Designing a minibinder against a response regulator

The target is a response regulator from a Chloroflexota bacterium.

Target sequence: MTSDEPEATTHNETNRQTILLVVDDDEDIGEFIAQALKDETPYQVLHVTDAARALETINSIKPSLFILDYSLPGIDGLKLADHLHLVEGLETIPIVMMSAVSPPAKEMRKRKITFLSKPFELNDLFATIEKLLAEQKK

Starting binder sequence: QLREVYNKLFQFYLALDTNASVDPAEFEKFVLQVFREVKPILRAAGDDDDERARRTFRAIKKMIKKILRKVRKKIEEEERQ

Backbone model:
């Protein structure tokens, strides 16, 4: 039973980083959230202001978790989430959706998205991220 | 600690974003507290170019400015009514 875990693999010389991608068109709020996450967690955090930038970013970076605002220019966050989950290698990456308005239960049941209804505390966002990353199989 | 600063600023912002009231005097007191708490963090990073400390301060300042603009706008609306 112990044959697959030599202790040498625990001496990790590669600096593997958990990457969070924040997508929020409000530059100030998005940067605020991203900086709070950078300061209070060990994760790498990137912020982009629209869906096109998010889709460009995932061409070179594989986030471990997405944080999406529901209200984005030109596309709602649910549609962006659908697009992100269609990308090879991202099908099961957790998504946290921030919104003042809850989608209909039917739409939420169709998707594997964790929803944070405004108003929420940043501590709730932190706790949600830790839970989802701990639950992630890879 | 920084976490509490971030959490409190976010709460002020969300209150204004959802049209709840924010007491301007309460926010002003909090802003003074923030500068007292953030200033030592910048000094602990030293006079060197600690990019993290500078980004932290910039993010906090931008949020404070955003909240102040919303508070001023709300006061102006109440004076018209």
């Amino acid at each position: 039973m112990t044959s697959d875990e030599p202790e040498a693999t625990t001496h990790n010389e590669t600096n593997r980083q958990t990457i969070l991608l924040v997508v929020d068109d409000d530059e100030d709020i998005g940067e605020f959230i991203a900086q709070a996450l950078k300061d209070e967690t060990p994760y790498q955090v990137l912020h982009v202001t629209d869906a096109a930038r998010a889709l460009e970013t995932i061409n070179s970076i594989k986030p471990s978790l997405f944080i999406l605002d529901y209200s984005l220019p030109g596309i709602d966050g649910l549609k962006l989430a659908d697009h992100l989950h269609l990308v090879e290698g991202l099908e099961t990456i957790p998504i946290v959706m921030m919104s003042a308005v809850s989608p209909p239960a039917k739409e939420m049941r169709k998707r594997k998205i964790t929803f944070l209804s405004k108003p929420f505390e940043l501590n709730d966002l932190f706790a949600t991220i830790e839970k989802l990353l701990a639950e992630q199989k890879k | 600690q920084l976490r509490e600063v971030y959490n409190k600023l976010f709460q002020f912002y969300l209150a204004l974003d959802t049209n709840a009231s924010v007491d301007p005097a309460e926010f002003e007191k909090f802003v003074l507290q923030v500068f007292r708490e953030v200033k030592p963090i910048l000094r602990a990073a030293g006079d060197d170019d600690d990019e993290r400390a500078r980004r932290t301060f910039r993010a906090i300042k931008k949020m404070i400015k955003k909240i102040l603009r919303k508070v001023r706008k709300k006061i102006e609306e109440e004076e018209r009514q």

All structures and binding outcomes here are computational estimates, and none has been measured.

1. Binder Arg52 forms a salt bridge with target Asp39, and binder Ala59 rests against target Gln35. What follows from mutating Arg52 to Glu and Ala59 to Ile? Prediction: The variant ranks about the same, so the starting design remains the incumbent, the best so far. Ile59 reaches target Glu31, Phe32 and Gln35, while Glu52 hydrogen-bonds to Gln35 but sits near the negative Asp39. Added packing may offset the repulsion.

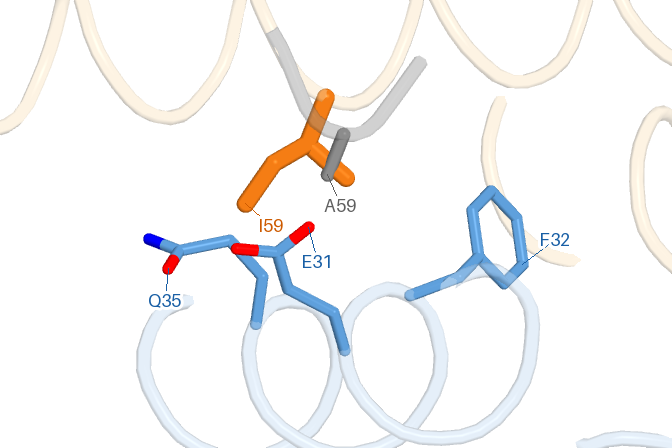
Ala59 to Ile beside target Glu31, Phe32 and Gln35, with the old side chain gray, the new one orange and target residues blue. Here and below, any dashes link polar atoms that lie close in one sampled model; a bond that most other predictions lack is treated as absent in the text.

2. Binder Phe10 nestles among target Phe32, Ile33, Phe120 and Leu122; binder Tyr13 touches target Ile29, and binder Arg55 lies near target Lys38. How do Phe10 to Lys, Tyr13 to Phe and Arg55 to Tyr fare? Prediction: The variant ranks far worse and cannot be placed reliably. Burying lysine's charge in a hydrophobic patch is a plausible cause.

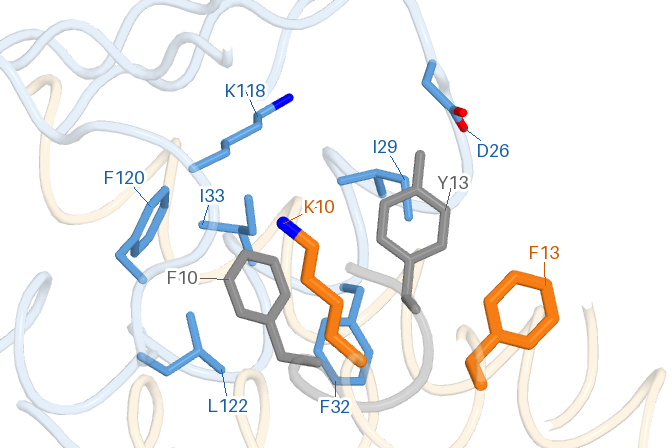
Phe10 to Lys and Tyr13 to Phe, overlaid on the incumbent's pose near target Ile29, Phe32 and Phe120.

3. Binder Phe10 occupies that patch, whereas binder Lys70 makes no lasting target contact. What about Phe10 to Ile with Lys70 to Met? Prediction: The modelled interaction gets stronger, and this variant becomes the incumbent. Ile10 touches target Ile29, Phe32 and Leu122, and binder Leu14 gains target Phe120. Met70 stays off the interface, suggesting that the smaller isoleucine helps the first helix settle, though neither mutation is tested alone.

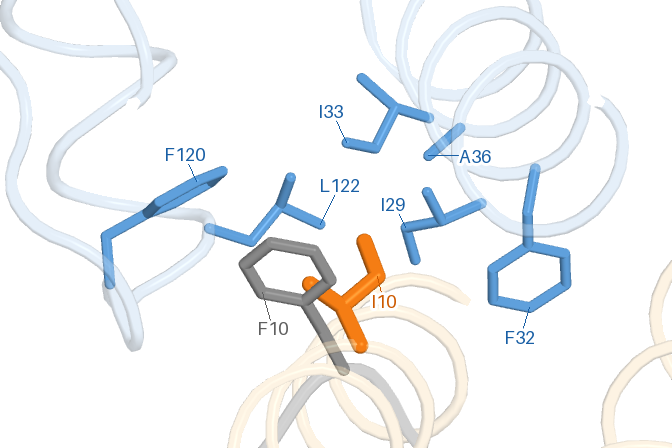
Phe10 to Ile among target Ile29, Phe32, Ile33 and Leu122.

4. Binder Leu14 now covers target Lys118, Pro119 and Phe120, while binder Arg52 only grazes target Asp39. What do Leu14 to Arg and Arg52 to Glu do? Prediction: The variant is far less likely to bind, by the model, and has no dependable pose. Glu52 was tolerated in variant 1, so suspicion falls on Arg14, which would bring positive charge beside target Lys118.

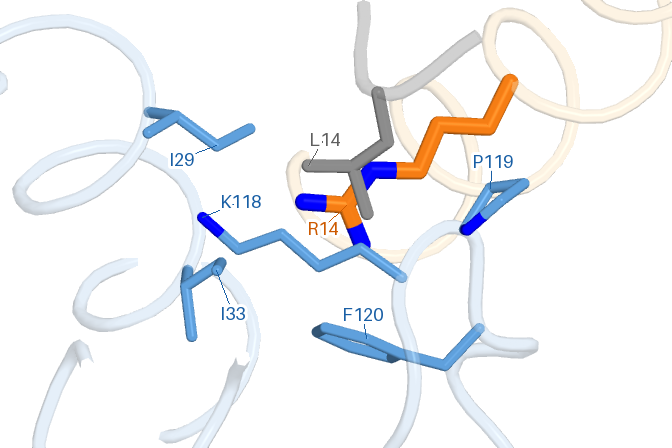
Leu14 to Arg, overlaid on the incumbent's pose near target Lys118, Pro119 and Phe120.

5. Binder Asn7 hydrogen-bonds to the backbone of target Leu122, and binder Met63 lies across target Asp28, Ile29 and Phe32. How does Asn7 to Ala with Met63 to Lys compare? Prediction: The pair is computed to be highly unfavorable. No clear binding arrangement emerges, perhaps because alanine loses the hydrogen bond while lysine puts charge against nonpolar side chains.

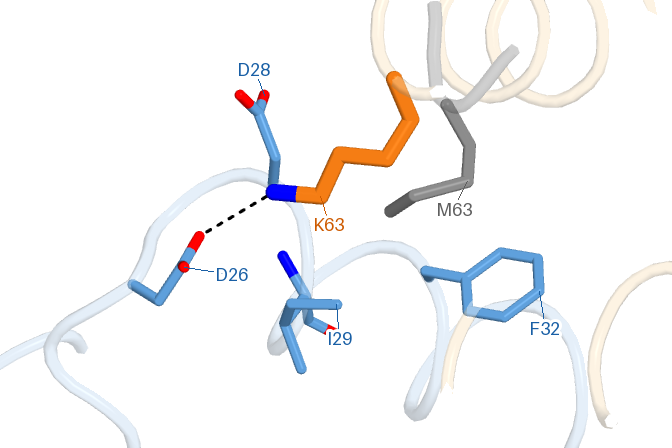
Met63 to Lys beside target Asp28, Ile29 and Phe32.

6. Binder Tyr6 lines target Phe32, Gln35 and Ala36 and hydrogen-bonds to target Asp39. What if Tyr6 to Arg accompanies Met63 to Leu, at the position just examined? Prediction: The modelled interaction gets much weaker. Arg6 forms salt bridges with target Asp39 and Glu40 but leaves Phe32, and Leu63 retains only target Phe32. The new charge pairs apparently cannot replace the lost packing.

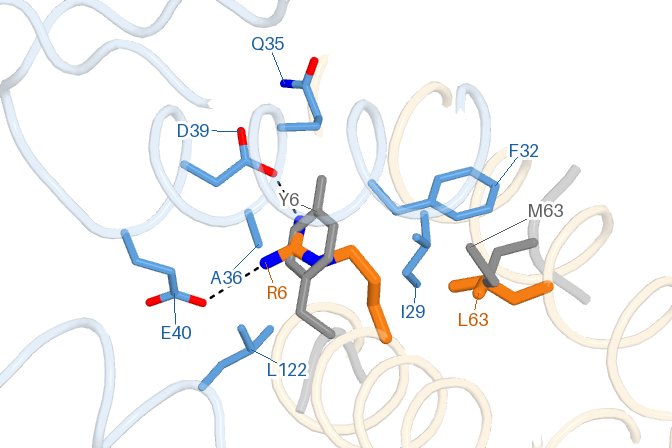
Tyr6 to Arg and Met63 to Leu near target Phe32, Asp39 and Glu40.

7. The incumbent still has Asn7 against target Leu122 and Met63 over target Asp28, Ile29 and Phe32. What comes of Asn7 to Lys and Met63 to Ser? Prediction: The combination is predicted to diminish binding sharply, leaving the pose uncertain. Serine may be too small and polar to replace methionine, although Lys7 could also contribute.

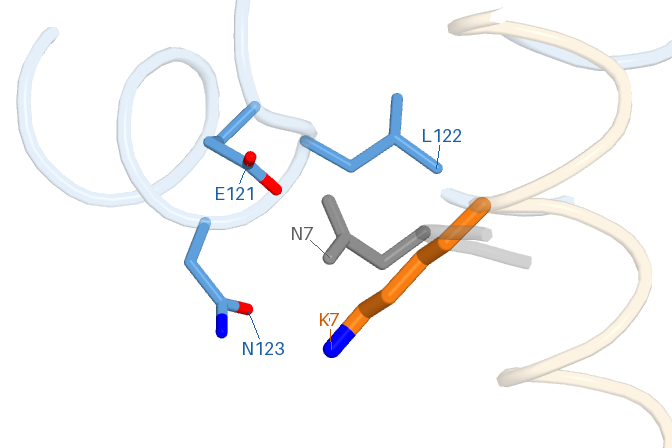
Asn7 to Lys beside target Glu121, Leu122 and Asn123.

8. Binder Asn7 and Gln11 hydrogen-bond to target Leu122 and Glu121 respectively, and binder Asp17 sits near target Asp26. How do Asn7 to Arg, Gln11 to Met and Asp17 to Glu perform? Prediction: Together they are predicted to boost binding, and all pass into the new incumbent. Arg7 pairs with target Glu121, Met11 spreads over target Pro119, Phe120 and Glu121, and Glu17 bridges to target Lys118 while remaining near Asp26. Complementary charges flanking nonpolar packing probably explain the shared gain.

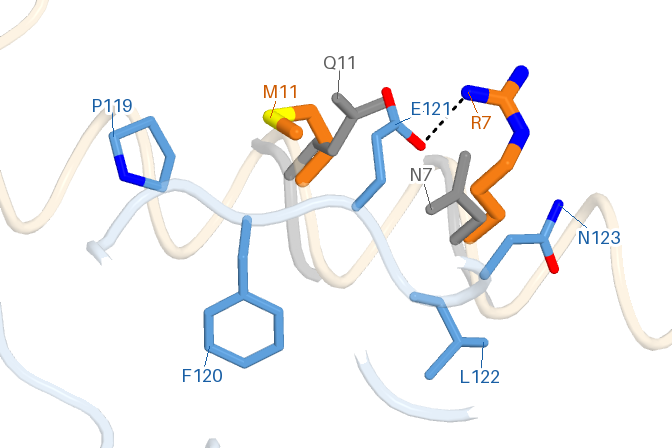
Asn7 to Arg and Gln11 to Met along target Pro119, Phe120, Glu121 and Leu122.

9. Binder Ile10 touches target Ile29, Phe32, Ile33 and Leu122, binder Thr18 meets target Lys118, and binder Gly46 is off the interface. What is the effect of Ile10 to Phe, Thr18 to Val and Gly46 to Ala? Prediction: This variant ranks worse. Phe10 adds target Phe120 and Glu121, and Val18 shifts to target Pro119, but binder Met11 loses its packing on that loop. The larger ring may displace its neighbor.

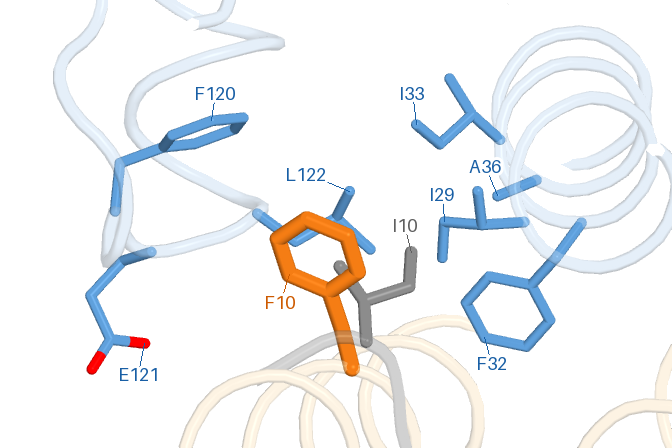
Ile10 to Phe among target Phe32, Phe120, Glu121 and Leu122.

10. Binder Arg7 pairs with target Glu121, while binder Tyr13 hydrogen-bonds to target Asp26 and leans on target Asp28 and Ile29. What happens with Arg7 to His and Tyr13 to Glu? Prediction: By the model, binding becomes much less likely, with no trustworthy placement. Mostly neutral histidine would probably lose the salt bridge, and glutamate would face acidic residues.

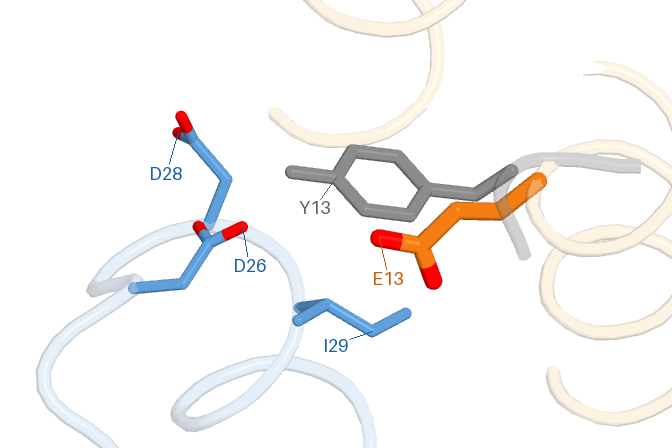
Tyr13 to Glu, overlaid on the incumbent's pose near target Asp26, Asp28 and Ile29.

11. In the binder, Ile10 sits in the hydrophobic patch, Phe35 has no regular target partner, and Thr56 touches and hydrogen-bonds to target Asp39. Where do Ile10 to Phe, Phe35 to Glu and Thr56 to Ser lead? Prediction: The modelled interaction gets weaker. Ser56 hydrogen-bonds to target Gln35 and Asp39, and Phe10 adds target Phe120, but binder Arg7 and Met11 lose target Leu122 and Pro119 respectively. Again, the ring may crowd its neighbors.

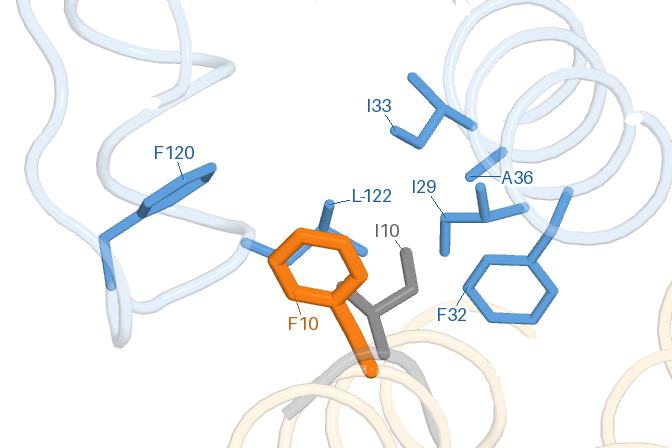
Ile10 to Phe beside target Ile29, Phe32, Ile33 and Phe120.

12. Binder Thr18 meets target Lys118, binder Thr56 meets target Asp39, and binder Ala59 abuts target Phe32 and Gln35. How do Thr18 to Val, Thr56 to Ser and Ala59 to Ile compare? Prediction: The set is computed to be strongly unfavorable. Val18 adds target Ala100, Ser56 keeps the hydrogen bond, and Ile59 adds target Glu31. However, binder Leu2 and Ile10 lose target Asp39 and Ile29 respectively, suggesting that added bulk shifts the first helix.

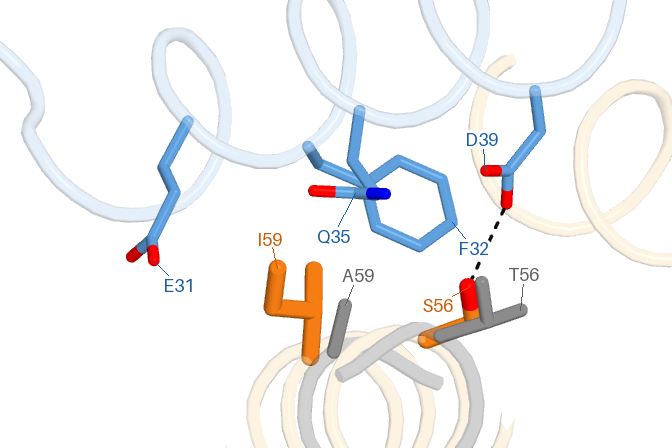
Ala59 to Ile and Thr56 to Ser near target Glu31, Phe32, Gln35 and Asp39.

13. What if binder Thr56 stays, with only Thr18 to Val beside target Lys118 and Ala59 to Ile beside target Phe32 and Gln35? Prediction: The variant also ranks far worse than the incumbent, so the drop does not require Ser56. Val18 keeps target Lys118 and Ile59 adds target Glu31, but binder Ile10 loses target Ile29 and Ile33. Ile59, tolerated in variant 1, may fit poorly in this remodelled interface.

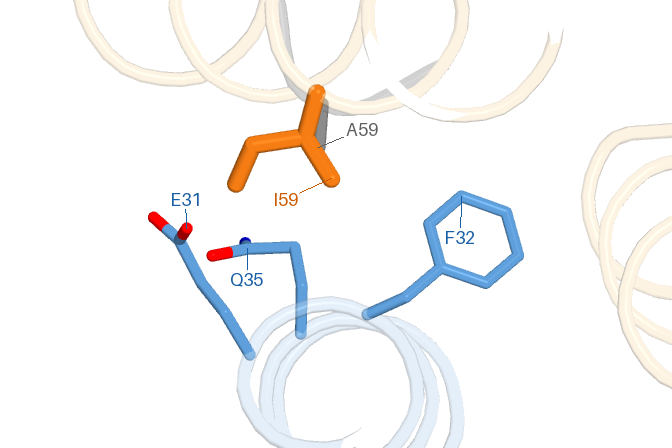
Ala59 to Ile against target Glu31, Phe32 and Gln35.

14. Binder Val34 lies outside the interface, while binder Thr56 and Ala59 face the target helix bearing Phe32, Gln35 and Asp39. What results from Val34 to Ile, Thr56 to Ser and Ala59 to Ile? Prediction: These mutations are predicted to diminish binding. Ile34 finds no target partner, Ser56 adds a hydrogen bond to target Gln35, and Ile59 reaches target Glu31. Binder Ile10 again loses target Ile29. The milder decline hints that Val18 added to the cost in variants 12 and 13, though its contacts do not show why.

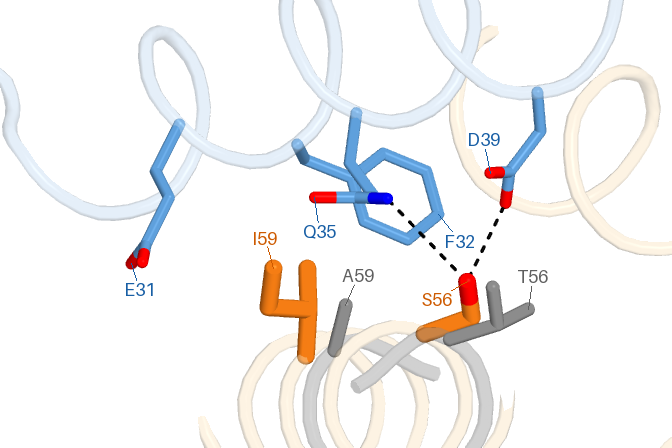
Ala59 to Ile and Thr56 to Ser facing target Glu31, Phe32, Gln35 and Asp39.

15. Binder Met11 covers target Pro119 through Glu121, binder Tyr13 hydrogen-bonds to target Asp26, and binder Lys62 pairs with target Glu31. How do Met11 to Leu, Tyr13 to His and Lys62 to Glu fare? Prediction: The variant is much less likely to bind, by the model, and its placement is unresolved. Leu11 and His13 may lack the necessary reach, while Glu62 could repel target Glu31.

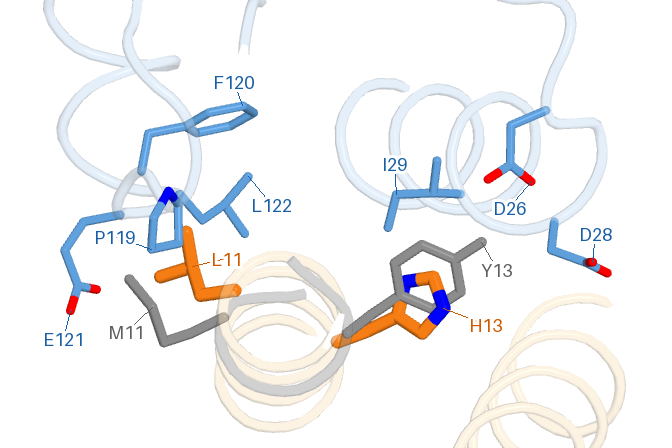
Met11 to Leu and Tyr13 to His, overlaid on the incumbent's pose near target Asp26, Ile29, Pro119 and Glu121.

16. Binder Leu2 touches target Asp39, binder Tyr6 runs from target Phe32 to Asp39, and binder Tyr13 meets target Asp26, Asp28 and Ile29. What about Leu2 to Val, Tyr6 to Leu and Tyr13 to Trp? Prediction: The result ranks far worse, without a convincing pose. Losing both tyrosine hydroxyls and reshaping the packing may be responsible, but the effects cannot be separated.

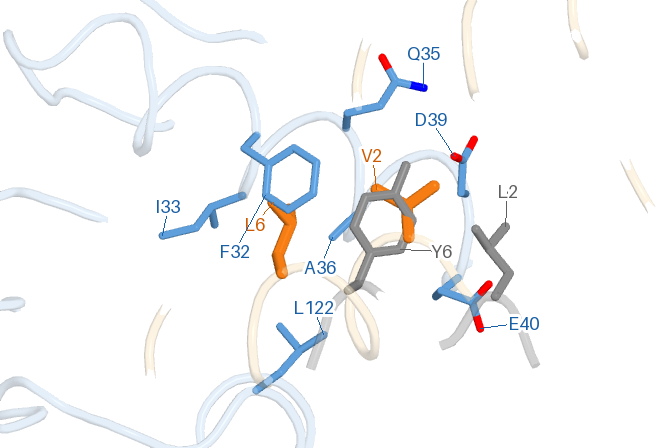
Tyr6 to Leu and Leu2 to Val, overlaid on the incumbent's pose near target Phe32, Ala36 and Asp39.

The best design overall is variant 8, which ranks far better than the start. It carries Asn7 to Arg, Phe10 to Ile, Gln11 to Met, Asp17 to Glu and Lys70 to Met.

Final binder sequence: QLREVYRKLIMFYLALETNASVDPAEFEKFVLQVFREVKPILRAAGDDDDERARRTFRAIKKMIKKILRMVRKKIEEEERQ

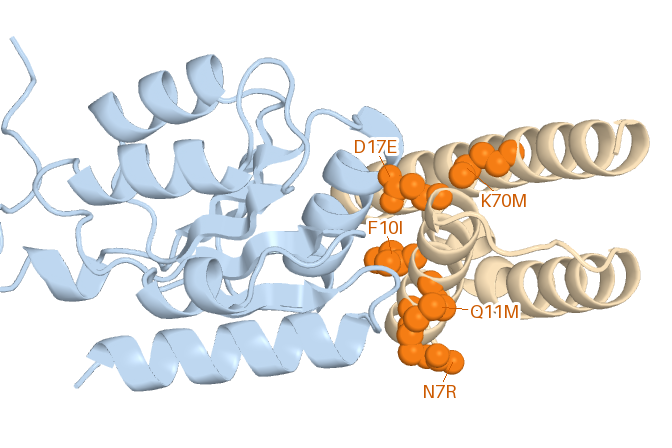
The final complex, with the target pale blue, the binder pale orange and side chains that differ from the start as orange spheres.

The predictions favor closely fitted nonpolar side chains over target Ile29, Phe32, Ile33 and the stretch from Pro119 to Leu122, supplied by binder Ile10, Met11, Leu14 and Met63. Binder Tyr6 and Tyr13 combine ring packing with hydrogen bonds to target Asp39 and Asp26. At the rim, the preferred design uses long, charged side chains, pairing its Arg7 with target Glu121 and its Glu17 with target Lys118.

Because every variant combines mutations, advice on single positions remains an inference. On the binder, the predictions favor keeping Thr18 and the small Ala59, and avoiding charge at positions 6, 10, 13, 14 and 63 or an aromatic ring at 10. Extra contacts from a bulkier side chain appear to offer little when its neighbors lose theirs.